Side-chain replacements in a minibinder against a four-helix bundle protein

The target was a four-helix bundle protein from the Bacteroidota/Chlorobiota group: MNSFEDLEVWKHCRLYRIAIRETLKTFPREEKYLLIDQLARCSRSVTANIAEGHGRFHYADNLKFCRNARGSLNETLDHLICANDENIITTEKLNELRTSYENCFRLLNGYIAYLKTRLDQSKG

The starting design was a minibinder of 63 residues: MTKIGRLITMIIEEGENDYNVLIVVELVAKKHGISLKDASDYVAESFFKIFQGEITLEELMNI

Computed backbone of the complex, before any changes:
């Protein structure tokens, strides 16, 4: 089976997305169209971009989508830091999610580097 | 830590740039006296093992 579901990076980013979703349940209602909406969108964008890239034939296309996923992953951390700055989440919760973010970031960098290596190889 | 190990660590911890993956391949080829194609295959497999959780950064730095 060669589904994107077999990718460890996708699996870990999915767990991170779920952890964010659970955390969002505690946000004040005033954030529904602000931080809640922003975090829901960018955390979903991470896994969606990884999945879409995996369905692409060319390494260049896959790489482009995975780089977009990395951008969305960074946006999740920025919004979580914002939530902490505004006392919506505790520093303990931020650090818990940051640990998950860091794991996702390292796995995604490894996957992107793999794709880049294959792309460079196909050009030379 | 070797130059190859430092570059790989930087890529995993901070991400790639336009040239650092290619530089890793070139350094691996030079260090081991192998073709760029063979070095590229080895480097790609190493990154594959990292993103699949099969090896640690410490294990990878022995390249």

The site lay mainly along a helical stretch of the target from Arg106 to Gln121, with Gly110, Ala113 and Tyr114 near its middle, and also took in the target's Arg67, Arg70 and Glu8. The binder met this surface with its first three helices and the loop between helices 1 and 2. Nothing was measured at the bench; all structures and outcomes here are computed predictions. Each design made one replacement in the running best, which was initially the starting design, and only improvements were carried forward.

1. With Gln52Trp, predicted binding weakened relative to the running best. Gln52, in binder helix 3, had rested against target Glu8 and formed a hydrogen bond to its backbone. Tryptophan only grazed target Asp6 and Glu8, which suggests that the rigid ring could not reach the backbone as the flexible amide had.

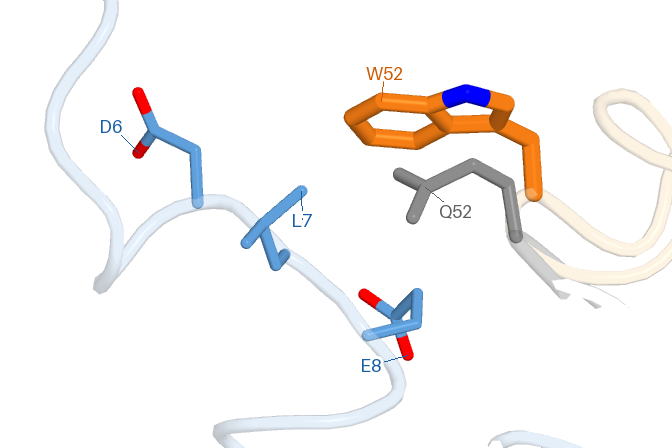
Gln52Trp near target Asp6, Leu7 and Glu8, with the old side chain in gray, the new one in orange and target residues in blue. Dashes in these pictures mark polar contacts in a single prediction; the description keeps to bonds found in a majority of the models.

2. Ser40Lys left the design a roughly equal binder in the prediction. Ser40 of binder helix 3 had lain against target Gln121, whereas lysine brushed target Thr117 and Asp120. The added positive charge formed no salt bridge with that aspartate, and the original serine contact appeared dispensable.

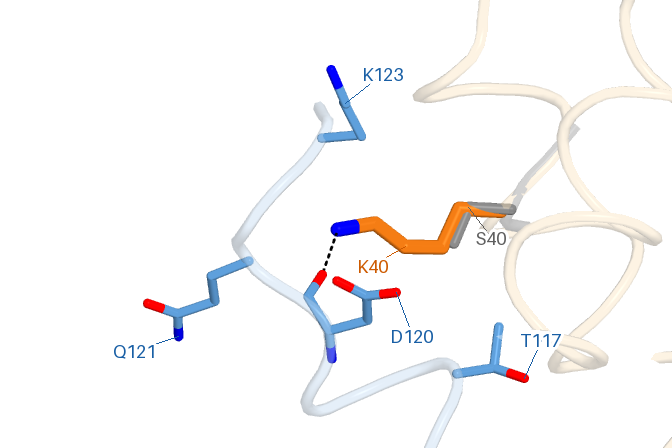
Ser40Lys with target Thr117, Asp120, Gln121 and Lys123.

3. Once Ile12Phe was introduced, modelled binding became neither appreciably tighter nor weaker. This residue in binder helix 1 shifted its packing from target Arg106 to Gly110 and kept its backbone hydrogen bond to target Asn109. One hydrophobic contact apparently stood in for another.

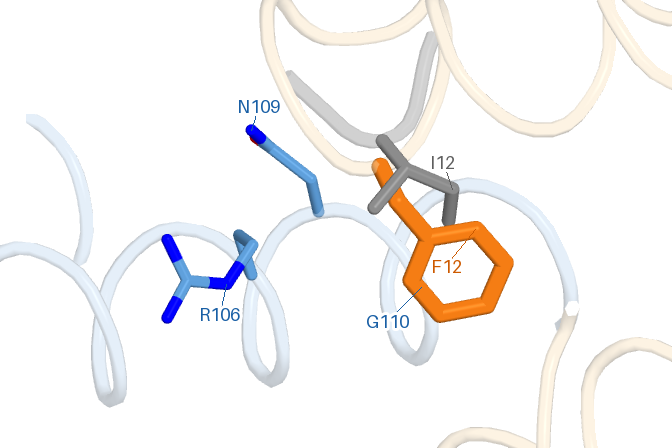
Ile12Phe with target Arg106, Asn109 and Gly110.

4. With Val25His, computed binding weakened greatly relative to the running best. Val25 in binder helix 2 had scarcely reached target Thr117, while histidine pressed against it and made a hydrogen bond. However, binder Val21 lost its packing against target Ala113 and Thr117. The larger ring probably gained its contact by displacing a more valuable one.

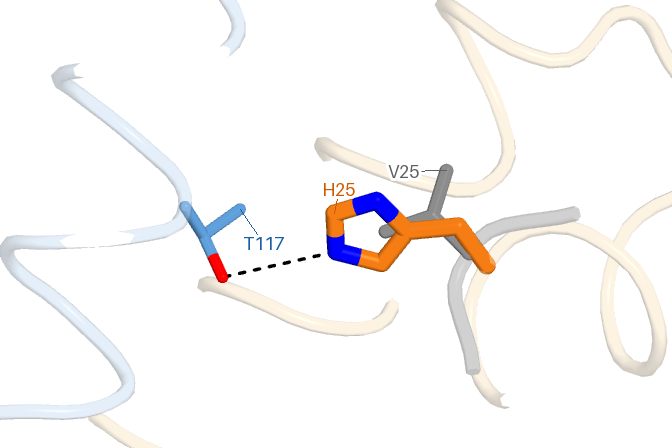
Val25His beside target Thr117.

5. Ala44Gln left the design a far weaker predicted binder. Ala44 of binder helix 3 had nestled among target Tyr114, Thr117 and Arg118. The new complex could not be modelled reliably, so the glutamine's contacts are unknown. A likely explanation is that a space suited to a methyl group could not hold a longer, polar side chain.

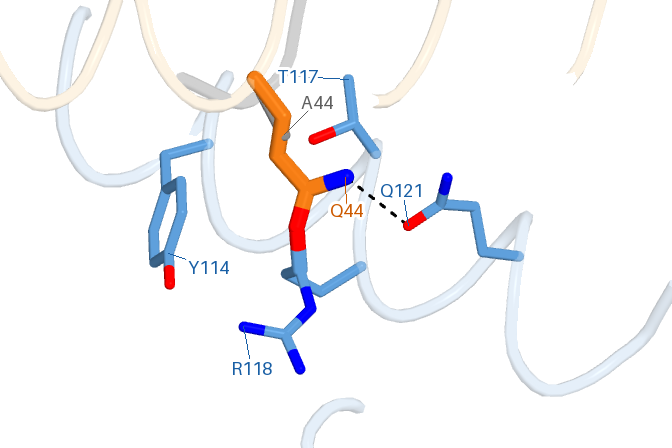
Ala44Gln with target Tyr114, Thr117, Arg118 and Gln121.

6. Once Glu14Arg was introduced, the expected affinity stayed about where it had been. Glutamate and arginine at this position in binder helix 1 each made only glancing contact with target Phe105 and Asn109. The position seemed too peripheral for even a reversal of charge to matter.

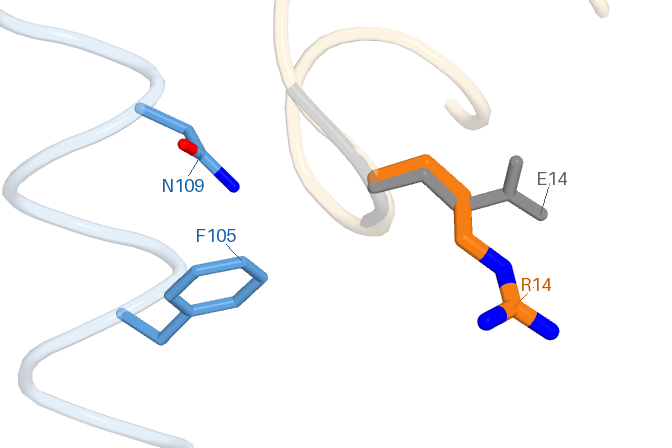
Glu14Arg with target Phe105 and Asn109.

7. With Glu16Tyr, predicted binding fell below that of the running best. Glu16 in the binder loop had formed salt bridges with target Arg67 and Arg70 and leaned on target Ile112; tyrosine found no lasting partner. Binder Asp18 picked up a salt bridge to target Arg67, but binder Val21 lost contact with target Lys116. The rearrangement apparently made up only part of the loss.

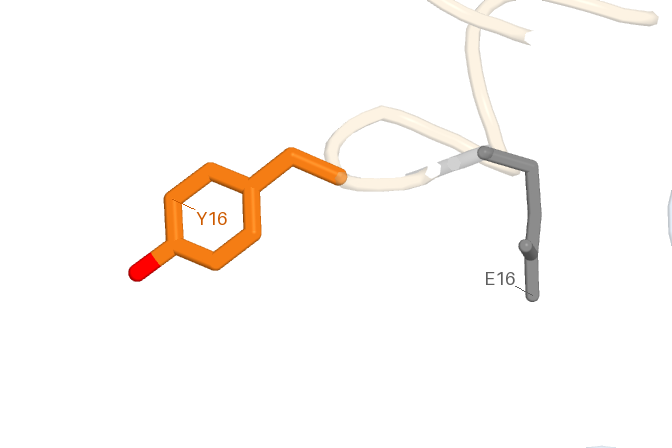
Glu16Tyr, with the old binder superimposed on the new pose and no target residue near enough to draw.

8. Ile12Asn left the design a much weaker binder in the model. Asparagine in binder helix 1 kept the backbone hydrogen bond to target Asn109, but exchanged packing against target Arg106 for a hydrogen bond to that residue's backbone. Binder Val21 also came away from target Ala113. Since phenylalanine had been tolerated, position 12 seemed to need nonpolar surface more than a particular shape.

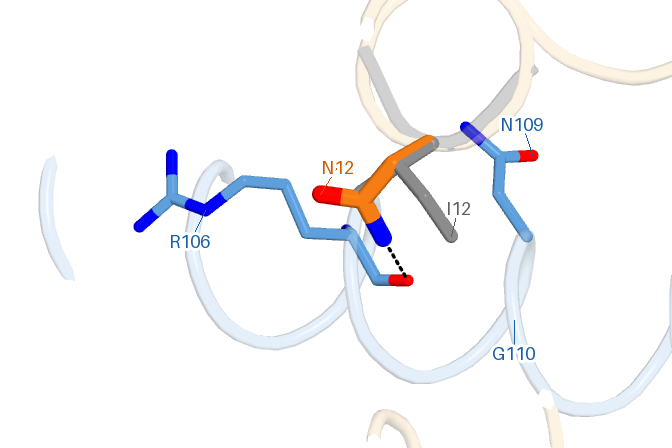
Ile12Asn with target Arg106, Asn109 and Gly110.

9. Once Phe48Asp was introduced, predicted binding became far weaker. Phe48 of binder helix 3 had lain against target Tyr114, and the aspartate variant gave no trustworthy binding geometry. Removing an aromatic partner from the tyrosine, and substituting a charge that is costly to shield from water, plausibly disrupted the interface.

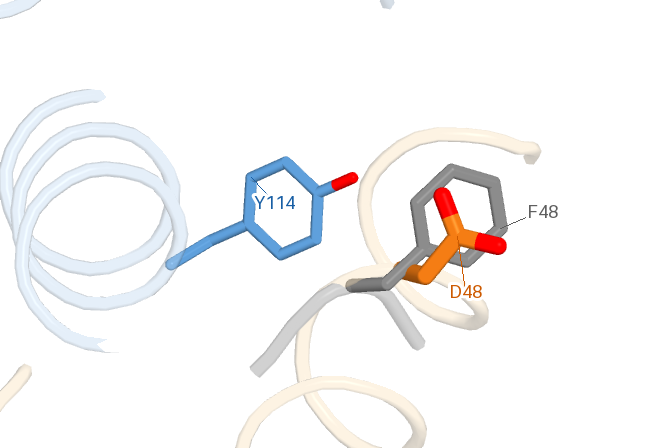
Phe48Asp beside target Tyr114.

10. With Asn17Glu, computed binding improved relative to the running best. Asn17 in the binder loop had merely skimmed target Lys116. Glutamate formed salt bridges with target Arg67 and Arg70 and packed against target Ile112 and Lys116, taking over the role of binder Glu16. In addition, the backbone of binder Gly15 hydrogen-bonded to target Arg70, and binder Asp18 paired with target Arg67. The gain probably came from the whole loop engaging the basic patch more fully. This design became the running best.

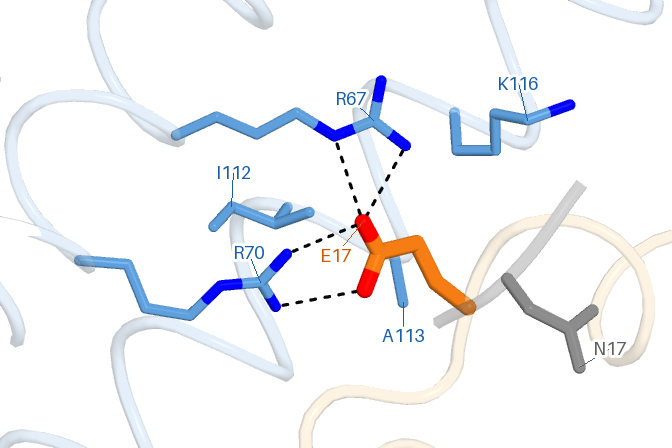
Asn17Glu with target Arg67, Arg70, Ile112, Ala113 and Lys116, the old binder superimposed on the new pose.

11. Leu22Lys left the design a stronger predicted binder. Leu22 in binder helix 2 had made no consistent contact with the target, and lysine just reached target Asp120. A loose attraction between opposite charges may have helped, although no salt bridge appeared and so light a contact does not establish the cause. The running best now carried Asn17Glu+Leu22Lys.

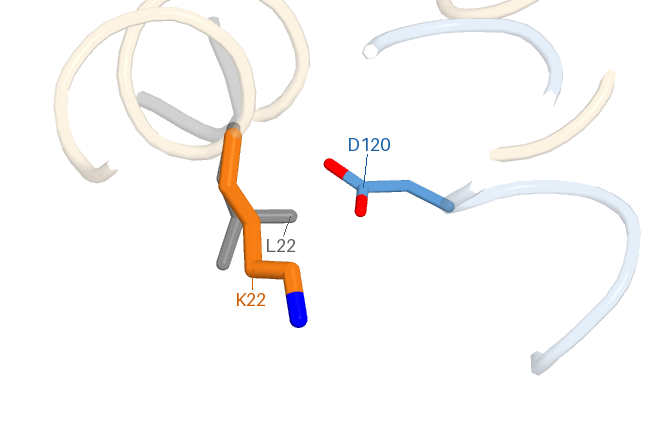
Leu22Lys beside target Asp120.

12. Once Val21Glu was introduced, modelled binding became much weaker. Val21 of binder helix 2 had fitted against target Ala113, Lys116 and Thr117. Glutamate gained a salt bridge to the lysine but lost the threonine. Binder Glu17 also paired with that lysine and left target Ile112, while binder Gly15 and Asp18 lost their bonds to the target arginines. The new charge pairs apparently did not repay the disturbed packing and loop contacts.

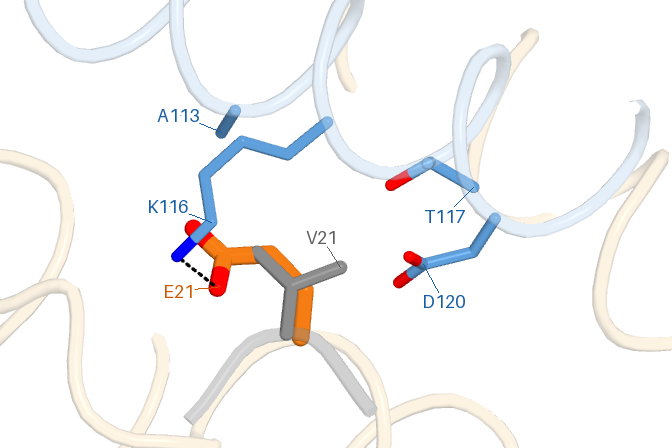
Val21Glu with target Ala113, Lys116, Thr117 and Asp120.

13. With Phe51Ile, predicted binding was essentially unchanged relative to the running best. Phe51 in binder helix 3 had covered target Gly110, Tyr111 and Tyr114, whereas isoleucine met target Leu107, Gly110 and Tyr111. An aromatic ring therefore seemed unnecessary at this position.

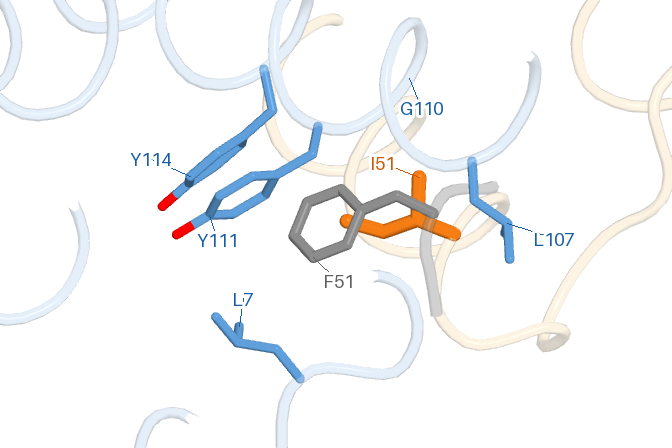
Phe51Ile with target Leu7, Leu107, Gly110, Tyr111 and Tyr114.

14. Phe47Val left the design a far poorer binder by computation. Valine in binder helix 3 still touched target Ala113 and Tyr114 and added target Gly110, although binder Gly15 lost its hydrogen bond to target Arg70. These contacts do not readily explain so large a drop. The smaller, β-branched residue may have filled the interface less well or destabilized the helix.

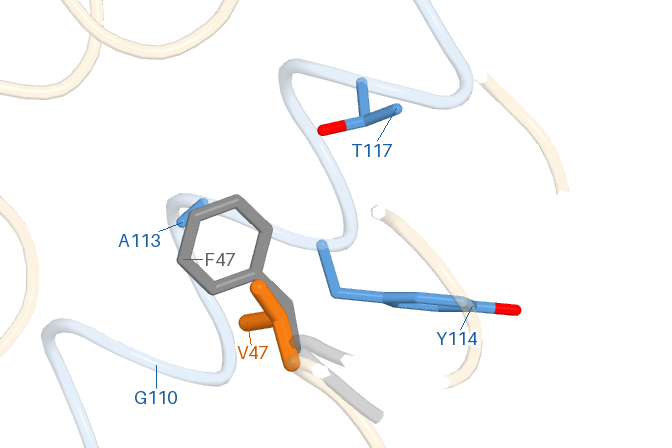
Phe47Val with target Gly110, Ala113, Tyr114 and Thr117.

15. Once Val21Phe was introduced, the expected affinity fell sharply. The ring on binder helix 2 lay against target Thr117 and Asp120, giving up valine's contacts with target Ala113 and Lys116. Binder Gly15 lost its bond to target Arg70, and binder Gln52 its packing against target Glu8. Together with Val21Glu, this suggested that the space suited a compact nonpolar side chain.

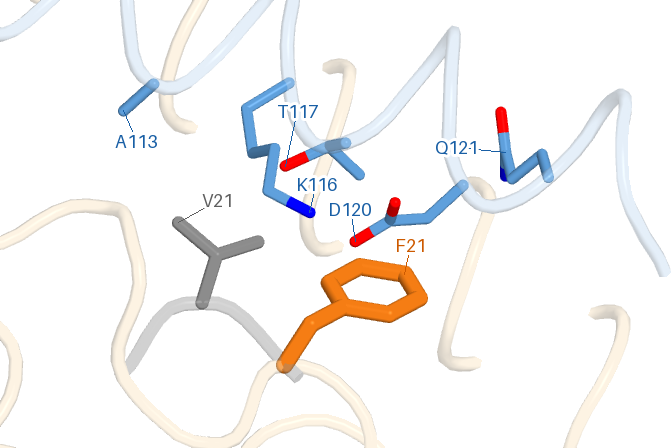
Val21Phe with target Ala113, Lys116, Thr117, Asp120 and Gln121.

16. With Glu17Tyr, predicted binding weakened severely relative to the running best. This binder loop position lost its salt bridges to target Arg67 and Arg70 and its packing against target Ile112 and Lys116, and tyrosine made no stable contact in return. As at position 16, a neutral ring seemed unable to do the work of a carboxylate facing arginines.

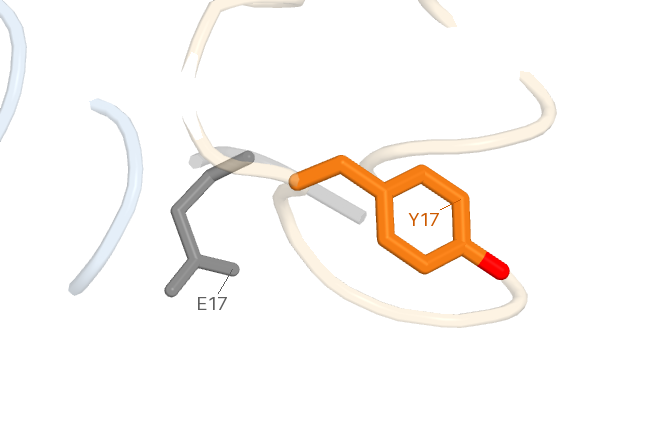
Glu17Tyr, with the old binder overlaid on the new pose and no target residue close enough to show.

17. Asp18His left the design a much weaker binder in the prediction. Asp18 in the binder loop had formed a salt bridge with target Arg67, whereas histidine held no target residue. Binder Glu16 resumed its original contacts, binder Glu17 lost target Arg67 and Ile112, and binder Gly15 lost target Arg70. The aspartate may thus have helped to hold the loop in its more favorable arrangement.

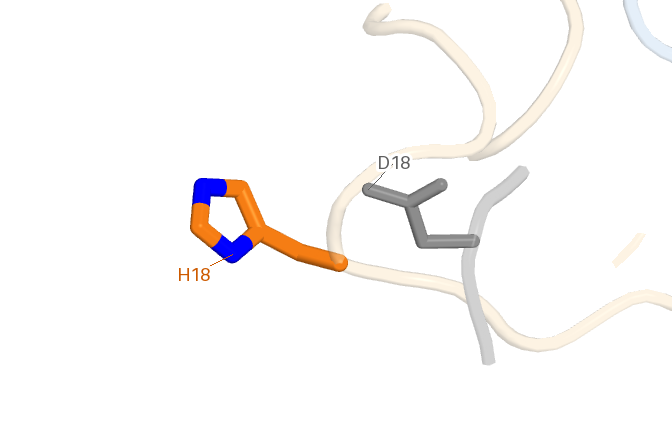
Asp18His, with the old binder superimposed on the new pose and no target residue within drawing range.

18. Once Phe51Ser was introduced, modelled binding became tighter. Serine in binder helix 3 stayed against target Gly110 and Tyr111 but no longer reached target Tyr114. Hydrogen bonds present in the running best, from binder Ser40 to target Gln121 and from binder Gln52 to the backbone of target Asp6, also disappeared, so the contacts do not explain the gain. Serine may have eased crowding that isoleucine was still too large to relieve. The replacement was carried forward.

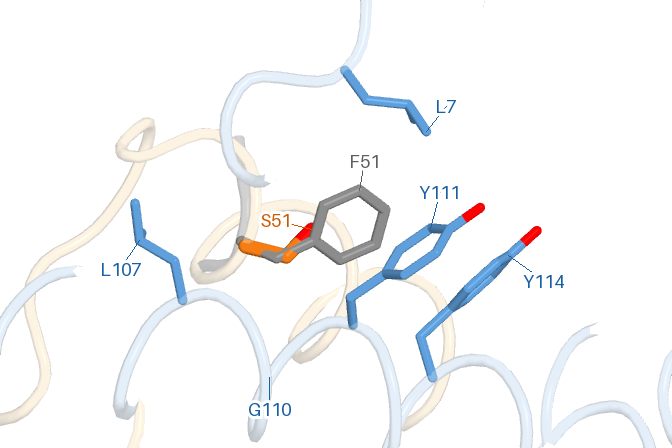
Phe51Ser with target Leu7, Leu107, Gly110, Tyr111 and Tyr114.

19. With Asp18Glu, computed binding was about level with the running best. The longer acid in the binder loop preserved the salt bridge to target Arg67. Set beside the histidine result, this implied that negative charge mattered more here than exact length. Aspartate was retained.

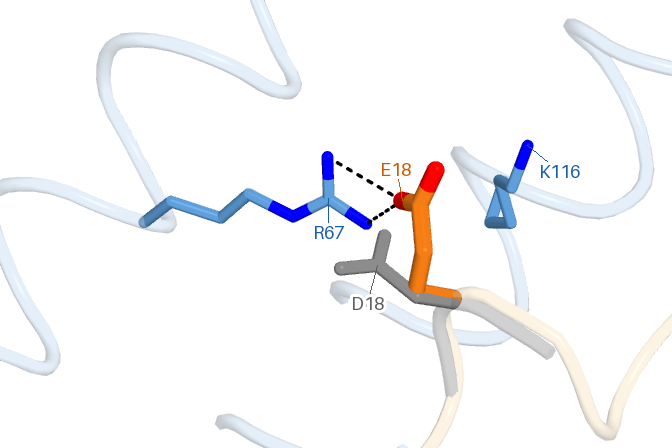
Asp18Glu with target Arg67 and Lys116.

The best design overall was design 18, Asn17Glu+Leu22Lys+Phe51Ser, which had a confidently modelled interface and was predicted to bind far better than the start: MTKIGRLITMIIEEGEEDYNVKIVVELVAKKHGISLKDASDYVAESFFKISQGEITLEELMNI

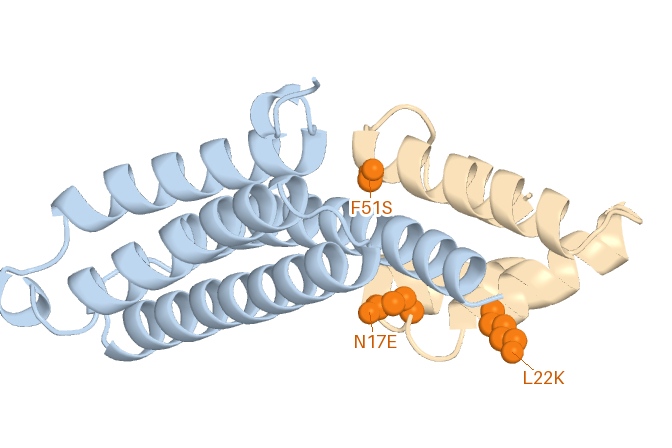
The final complex, with the target in pale blue, the binder in pale orange and the side chains of Asn17Glu+Leu22Lys+Phe51Ser as orange spheres.

Against this target, the predictions favor an acidic binder loop facing target Arg67 and Arg70, with glutamate at position 17 and either aspartate or glutamate at 18. They also favor closely fitted nonpolar side chains along the target helix. On the binder, that means isoleucine or phenylalanine at 12, a compact valine at 21, a small alanine at 44, and phenylalanines at 47 and 48 against target Tyr114. Serine is preferred at binder position 51, lysine at 22 near target Asp120, and glutamine over tryptophan at 52. Salt bridges from binder Glu13 to target Arg106 and from binder Asp41 to target Arg118 appeared in the final model, although neither was tested by replacement.

The predictions disfavor exchanging the loop's engaged acids for rings, placing polar or charged residues at binder positions 12, 21, 44 or 48, adding bulk at 21, 25 or 44, and shrinking 47. Binder positions 14 and 40 tolerated the positive charges tried there. A new hydrogen bond or salt bridge is not expected to help when it comes at the expense of the close packing along the target helix.